User: Which surface of this SMI1/KNR4 family protein does my 63-residue minibinder cover?

Target: MLATDDSHQATDALVDLTPIPSDLTTLYWVISEASLADVDNGYFIHSPATVAEHFREYGPAPIDDESVALVFASDGGGHLFAIGDSGQVRKSTTASWFDDFEVAASSLQEFLEQLGRRIANQP

Starting binder: NPPKVKTENKIEDGKRKLILTFSRGTRVEFVLHPGDVLKPLEMTDDDIPHILSLVLKHRTLPQ

Backbone model:
């Protein structure tokens, strides 16, 4: 298999389905997925394969001002996090793909820093 | 000197995992790509708020 610089190939299945926001591509260059199971109820950054699977099943997140918004993360309460071409990260208000999403971070970087602060603030 | 982040590498279910353990015991797991070069992390607890965003800022692999 194509094992060198495999970060580029990690998103291949997803690229075939939909354009990928550039910040998310950058993240997947470095890691495939992440698990913060011990932070609050848990936070999970999904792999490109999981994102692609969910996109095939449910389509893009229903965010009107994004052309295509990808759900790329979730928490232990079932809330979904989506990112689009604007770079904003939005969080579902319920544990549902069909309800509203609200802005949670102005960028993927800010979202990741929010998670880092949650790690730092654990008892 | 601030306490250092403990790092651990293992193979689990055919996936390469990097596990960070912070001084207070919280653990974060990353699944890495098969070809990634793993380096010892020289991070401390002062880096925790930025640890995930530092991953994002490391944008290029080519030399």
């Amino acid at each position: 298999m194509l094992a060198t610089d495999d970060s580029h190939q990690a998103t291949d299945a997803l690229v075939d389905l939909t354009p990928i926001p550039s910040d998310l591509t950058t993240l997947y260059w470095v890691i495939s997925e992440a698990s913060l199971a011990d932070v609050d109820n848990g936070y999970f950054i999904h792999s490109p394969a999981t994102v692609a699977e969910h996109f095939r099943e449910y389509g893009p997140a229903p965010i009107d001002d994004e052309s295509v918004a990808l759900v790329f993360a979730s928490d232990g309460g079932g809330h979904l996090f989506a990112i689009g071409d604007s770079g904003q990260v939005r969080k579902s208000t319920t544990a549902s793909w069909f309800d509203d999403f609200e802005v949670a971070a102005s960028s993927l970087q800010e979202f990741l820093e929010q998670l880092g602060r949650r790690i730092a603030n654990q008892p | 000197n601030p306490p250092k982040v403990k790092t651990e590498n293992k193979i689990e279910d055919g996936k390469r995992k990097l596990i960070l353990t912070f001084s207070r015991g919280t653990r974060v797991e990353f699944v890495l790509h098969p070809g990634d070069v793993l380096k010892p992390l020289e991070m401390t607890d002062d880096d925790i708020p930025h640890i995930l965003s530092l991953v994002l800022k490391h944008r290029t692999l080519p030399q």

Advisor: It covers an exposed strand and the largely hydrophobic helical surface beside it. The binder's third strand pairs with the backbone of target S32, E33 and S35, while its helix and nearby loops reach target L27, W29, L112, L115, I119 and A120. All structures and binding changes here are computed, not measured.

User: Suppose someone swaps in L52F. Is that an upgrade for binding?

Advisor: Yes, a predicted upgrade, and this design becomes the current lead. In the binder's helix, leucine rests against target L112 and L115. Phenylalanine keeps both and also reaches target I31 and I45, so the larger ring probably fills this hydrophobic hollow more completely.

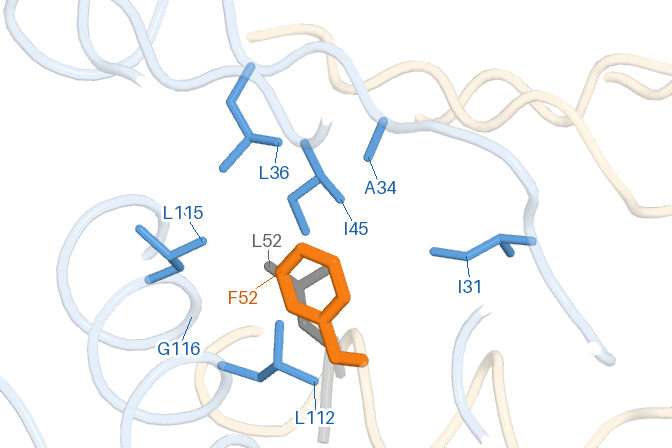
L52F is shown among target residues including I31, I45, L112 and L115, with the old side chain gray, the new one orange and the target's residues blue. Only one of the repeated predictions is pictured each time, with dashes for its possible hydrogen bonds; the description keeps to bonds found in a majority of the models.

User: Should H50L go into the affinity-maturation round?

Advisor: It's optional; predicted binding seems unaffected, so the current lead stays. The binder's loop histidine hydrogen-bonds to target E113, whereas leucine finds no lasting partner. That bond may be worth little, as is common when water competes for polar groups.

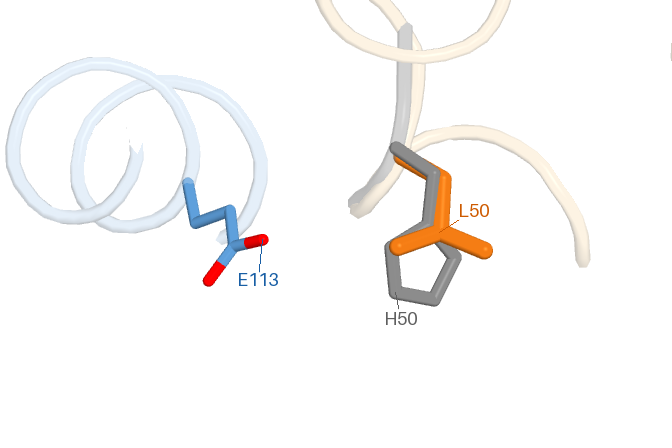
H50L is shown beside target E113.

User: Assess whether a design with V31A, L32Y and I48L is likely to gain or lose affinity.

Advisor: It is predicted to lose affinity, so none of these edits is kept. On the binder's third strand, A31 preserves the backbone pairing with target S32 and E33, and position 32 still only grazes the target. In the loop, L48 holds target A120 but gives up target I119. Binder H33 also loses contacts. This design alone cannot show which edit is responsible.

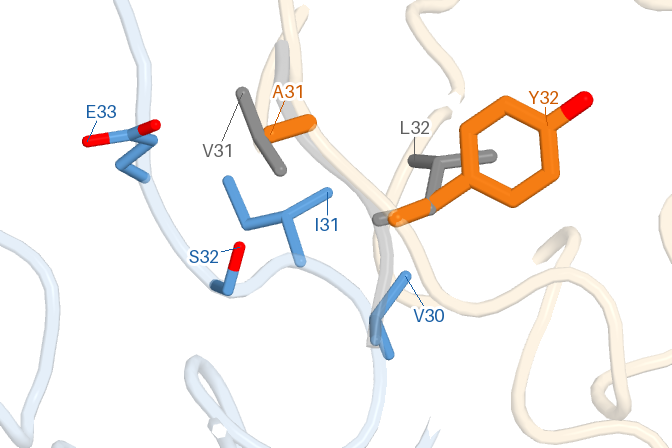
V31A and L32Y are shown with target V30, I31, S32 and E33.

User: Suppose R59Y goes in. Would binding improve?

Advisor: Yes, it is expected to, and R59Y joins the current lead. This loop position actually touches target V30 more lightly as tyrosine than as arginine. Nearby, binder V55 and L56 gain contact with target I31 as binder F52 loses it, so the benefit may come from the helix settling differently.

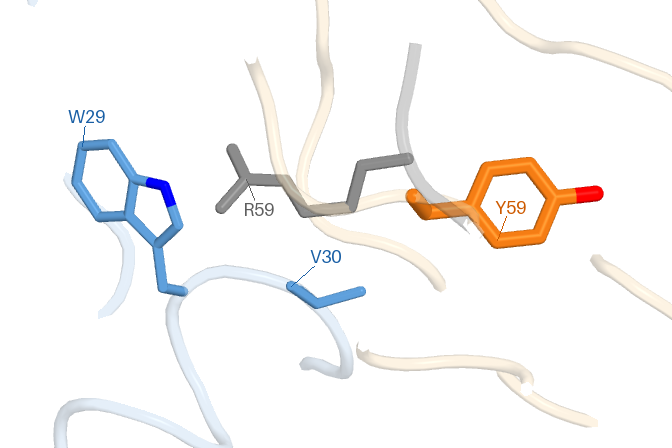
R59Y is shown near target W29 and V30.

User: Does P49W belong in the maturation round?

Advisor: No; it seems to undermine predicted binding severely, and proline stays. Binder P49 sits in a loop against target A120, but with tryptophan the binder cannot be placed reliably. Perhaps the bulky ring has no room, or the loop needs proline's rigidity.

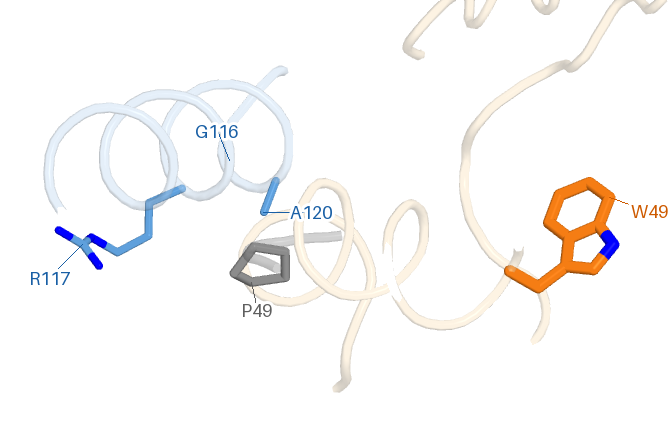
P49W, laid onto the earlier design's pose, is shown with target G116, R117 and A120.

User: Is T26I likely to gain or lose affinity?

Advisor: Likely neither; computed affinity holds, and the edit is left out. On the binder's third strand, threonine skims target D38, V39 and Q122. Isoleucine sits more firmly against target Q122, but that polar partner presumably offers little reward for added hydrophobic surface.

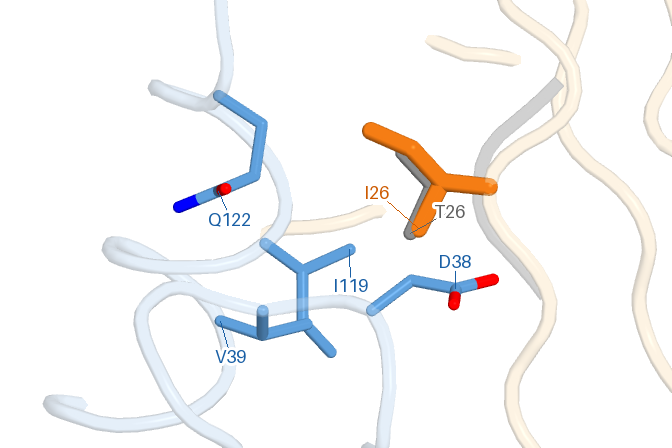
T26I is shown with target D38, V39, I119 and Q122.

User: Would swapping in H50Y be an upgrade?

Advisor: No, more of a wash in the predictions, so histidine remains. Tyrosine, like leucine, gives up the loop's hydrogen bond to target E113 without forming a stable replacement. That strengthens the inference that the bond is dispensable.

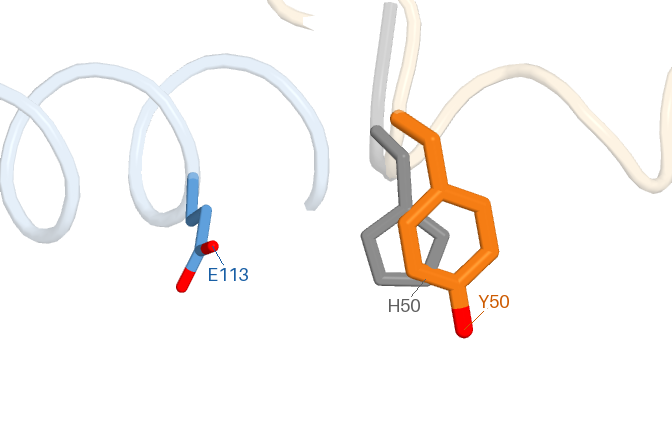
H50Y is shown beside target E113.

User: Should F30Y go into the round?

Advisor: No; it is predicted to weaken binding and is dropped. Either ring, projecting from the binder's third strand, lies against target I31 and A34, so the contacts don't explain the loss. One possibility is that tyrosine's hydroxyl sheds water on entering a nonpolar site and gets no hydrogen bond in return.

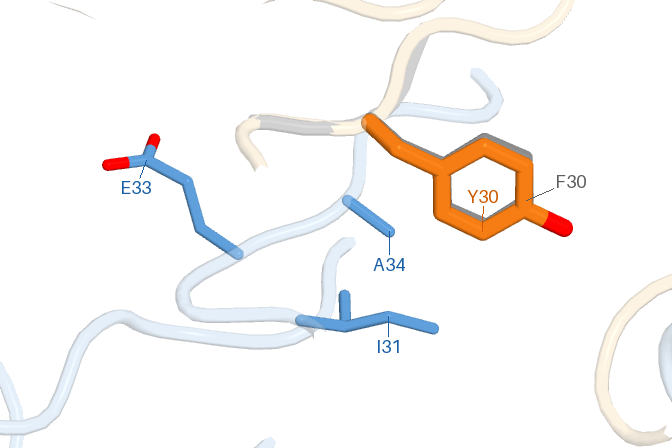
F30Y is shown with target I31, E33 and A34.

User: Assess I48A for a gain or loss of affinity.

Advisor: A gain is predicted, and I48A enters the current lead. Alanine meets target I119 and A120 just as isoleucine does, while binder H50 loses its bond to target E113. The contacts give no clear cause, though a smaller side chain may let this loop sit more comfortably against the target helix.

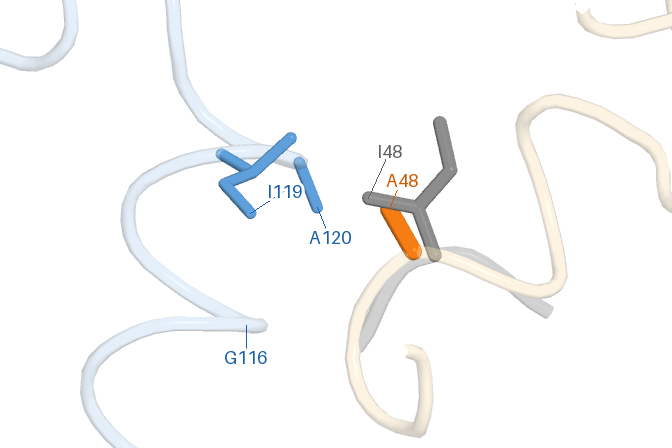
I48A is shown with target G116, I119 and A120.

User: Suppose someone substitutes L56F. Is that an upgrade?

Advisor: No, modelled binding is about level, and the current lead stands. From the binder's helix, leucine contacts target L27, V30 and I31, whereas phenylalanine contacts target T26 and V30. The ring appears to trade one patch for another without a net benefit.

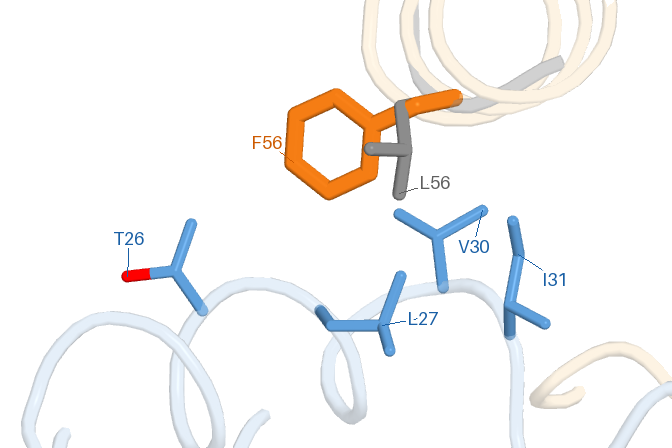
L56F is shown with target T26, L27, V30 and I31.

User: Should K15R, D36V and I51V go in together?

Advisor: Yes; they seem to boost predicted binding, and all three pass into the current lead. On the binder's second strand, R15 retains the salt bridge to target E33. In a loop, V36 nestles against target V30, where aspartate has no lasting contact. In the helix, I51V loosens the contact with target I119. Binder L61 also gains target W29. The new hydrophobic contacts are a plausible cause, but no single edit can take the credit.

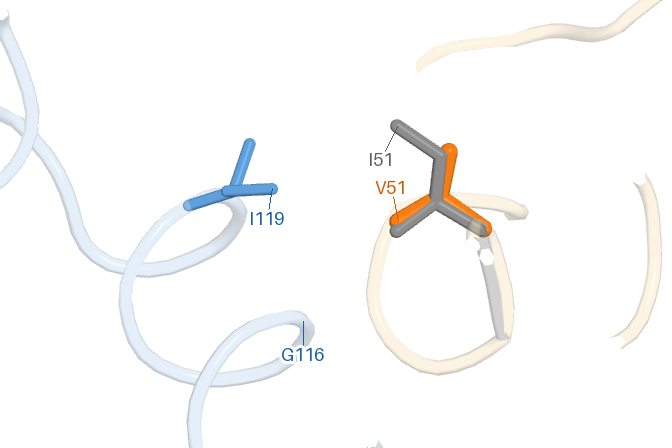
I51V is shown with target G116 and I119.

User: On this background, is L56F likely to gain or lose affinity?

Advisor: Likely neither; affinity is expected to hold, so leucine stays. The ring again exchanges target L27 and I31 for target T26, and binder L61 slips off target W29. Extra bulk at this helix position seems tolerated but unrewarded.

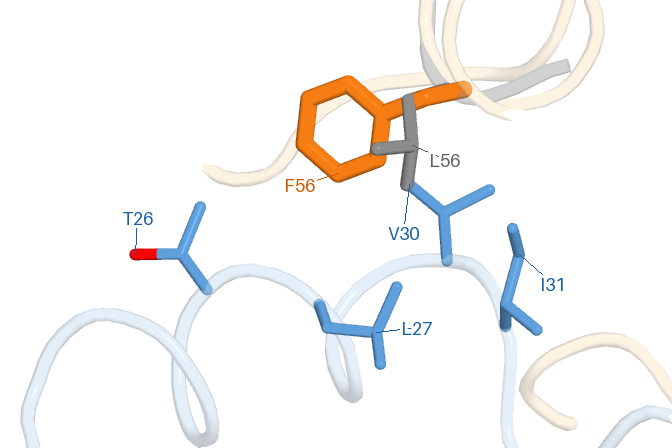
L56F is shown among target T26, L27, V30 and I31.

User: Suppose G25Y, T26R and V28S are swapped in. Would that be an upgrade?

Advisor: No, a large predicted downgrade, and the set is discarded. All three lie on the binder's third strand. Position 25 only brushes target D38 either way, while R26 adds a hydrogen bond to the backbone of target I119 and leans on target Q122. S28 largely surrenders valine's contact with target L36 and I119. Putting a small polar group on that hydrophobic patch is a reasonable suspect, although the edits aren't separated.

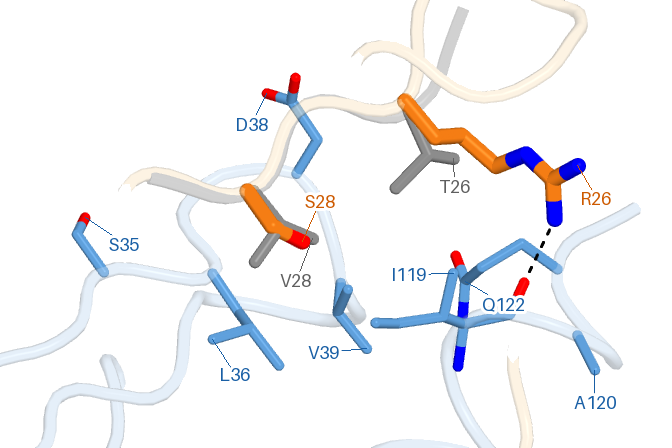
T26R and V28S are shown with target residues including L36, I119 and Q122.

User: Is L61I worth including in the round?

Advisor: It's optional; computed binding hardly moves, and the current lead keeps leucine. Both isomers rest against target W29 from this binder loop, suggesting that the contact is indifferent to where the side chain branches.

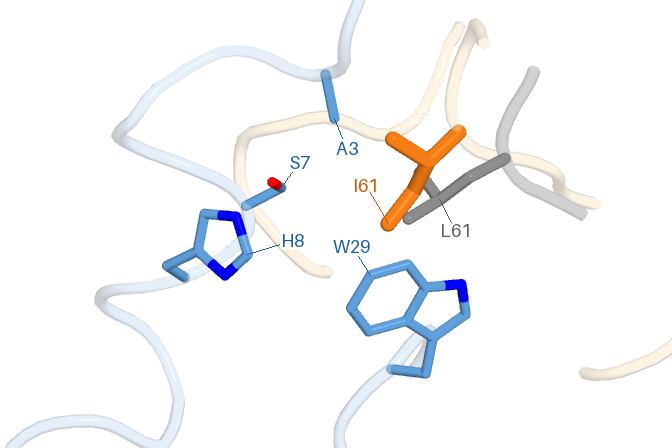
L61I is shown with target A3, S7, H8 and W29.

User: Assess whether L32Y alone gains or loses affinity.

Advisor: It is predicted to lose affinity and isn't adopted. Leucine on the binder's third strand only grazes target V30, I31 and S32. Tyrosine presses closer to target V30 and I31, but binder H33 loses target W29 and binder V55 loses target I31. Despite some gains elsewhere, the ring may unsettle its neighbors. It could also have contributed to the loss alongside V31A and I48L.

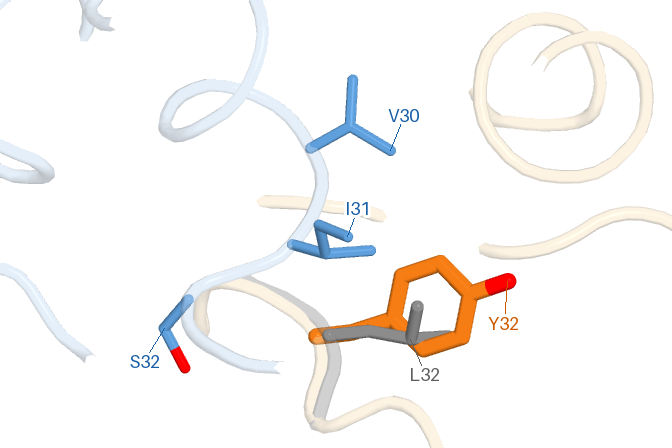
L32Y is shown with target V30, I31 and S32.

User: Would L32D, A48R and F52Y together be an upgrade?

Advisor: No, a steep downgrade in predicted binding, so the current lead is unchanged. No trustworthy bound arrangement emerges, leaving no new contacts to interpret. The edits put charges where binder L32 skirts target V30 and I31 and where binder A48 meets target I119 and A120. They also add a hydroxyl to the ring facing target I45, L112 and L115. Any of these could disagree with such nonpolar surroundings.

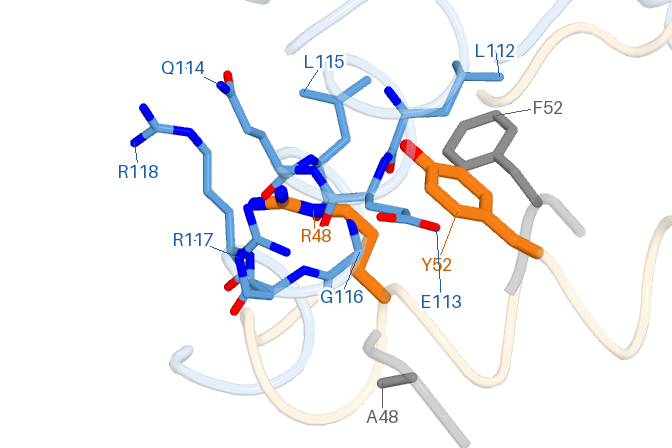
F52Y and A48R, laid onto the earlier design's pose, are shown with target L112 through R118.

User: Should V31T go into the round?

Advisor: It's optional; modelled binding seems unaffected, and valine is retained. Threonine has less contact with target S32 but preserves the strand's backbone hydrogen bonds to target S32 and E33. Both side chains are beta-branched and suit strands, which may explain the tolerance.

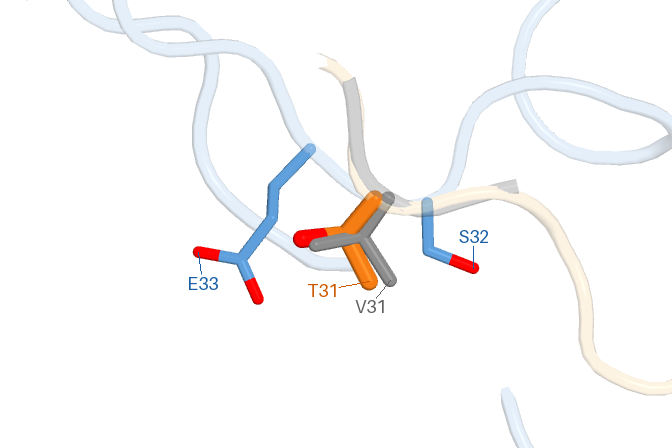
V31T is shown with target S32 and E33.

User: Is R15N likely to gain or lose affinity?

Advisor: Likely neither; predicted affinity holds, and arginine stays. Asparagine on the binder's second strand loses the salt bridge to target E33 and forms nothing steady in its place. The bridge therefore seems to add little, which hints that the earlier combined gain owes more to D36V or I51V than to K15R.

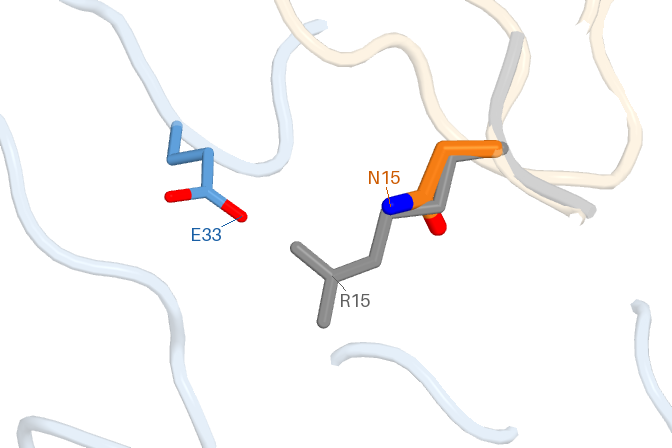
R15N is shown beside target E33.

User: Which design ranks best overall?

Advisor: The one carrying K15R, D36V, I48A, I51V, L52F and R59Y. It is predicted to bind far better than the start, with a confidently modelled interface.

Its sequence is: NPPKVKTENKIEDGRRKLILTFSRGTRVEFVLHPGVVLKPLEMTDDDAPHVFSLVLKHYTLPQ

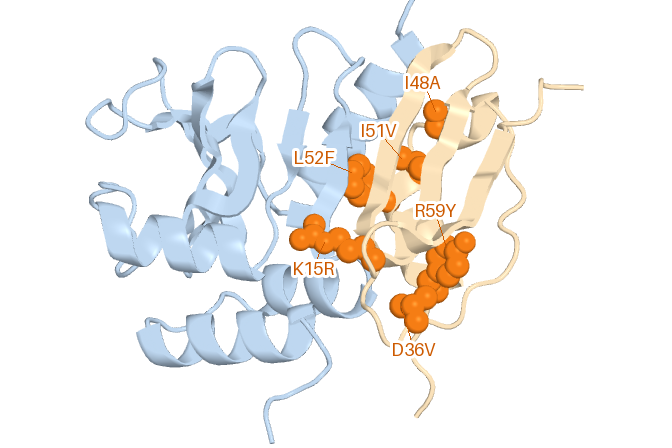
The whole final complex is shown with the target pale blue, the binder pale orange and the side chains that differ from the start as orange spheres.

User: What does this target want from a binder?

Advisor: The predictions favor a paired strand backed by closely fitted hydrophobic side chains. Binder E29 and V31 supply backbone bonds to target S32, E33 and S35, with threonine serving about as well at 31. Binder V28 covers target L36 and I119, and binder F30 covers target I31 and A34. From the helix, phenylalanine at 52 is favored over leucine for the hollow around target I45, L112 and L115.

Facing target I119 and A120, the preference is for compact residues, alanine at 48 and proline at 49. Aliphatic side chains at binder 36, 55, 56 and 61 cover the patch from target L27 to I31, and tyrosine is favored over arginine at 59, perhaps indirectly. The side-chain bonds from binder 15 and 50 to target glutamates appear optional.

The predictions argue against tyrosine at binder 30 or 32, and strongly against tryptophan at 49. Less certainly, since the evidence comes from combined edits, they discourage polar residues at binder 28 and 52 and charges at 32 and 48.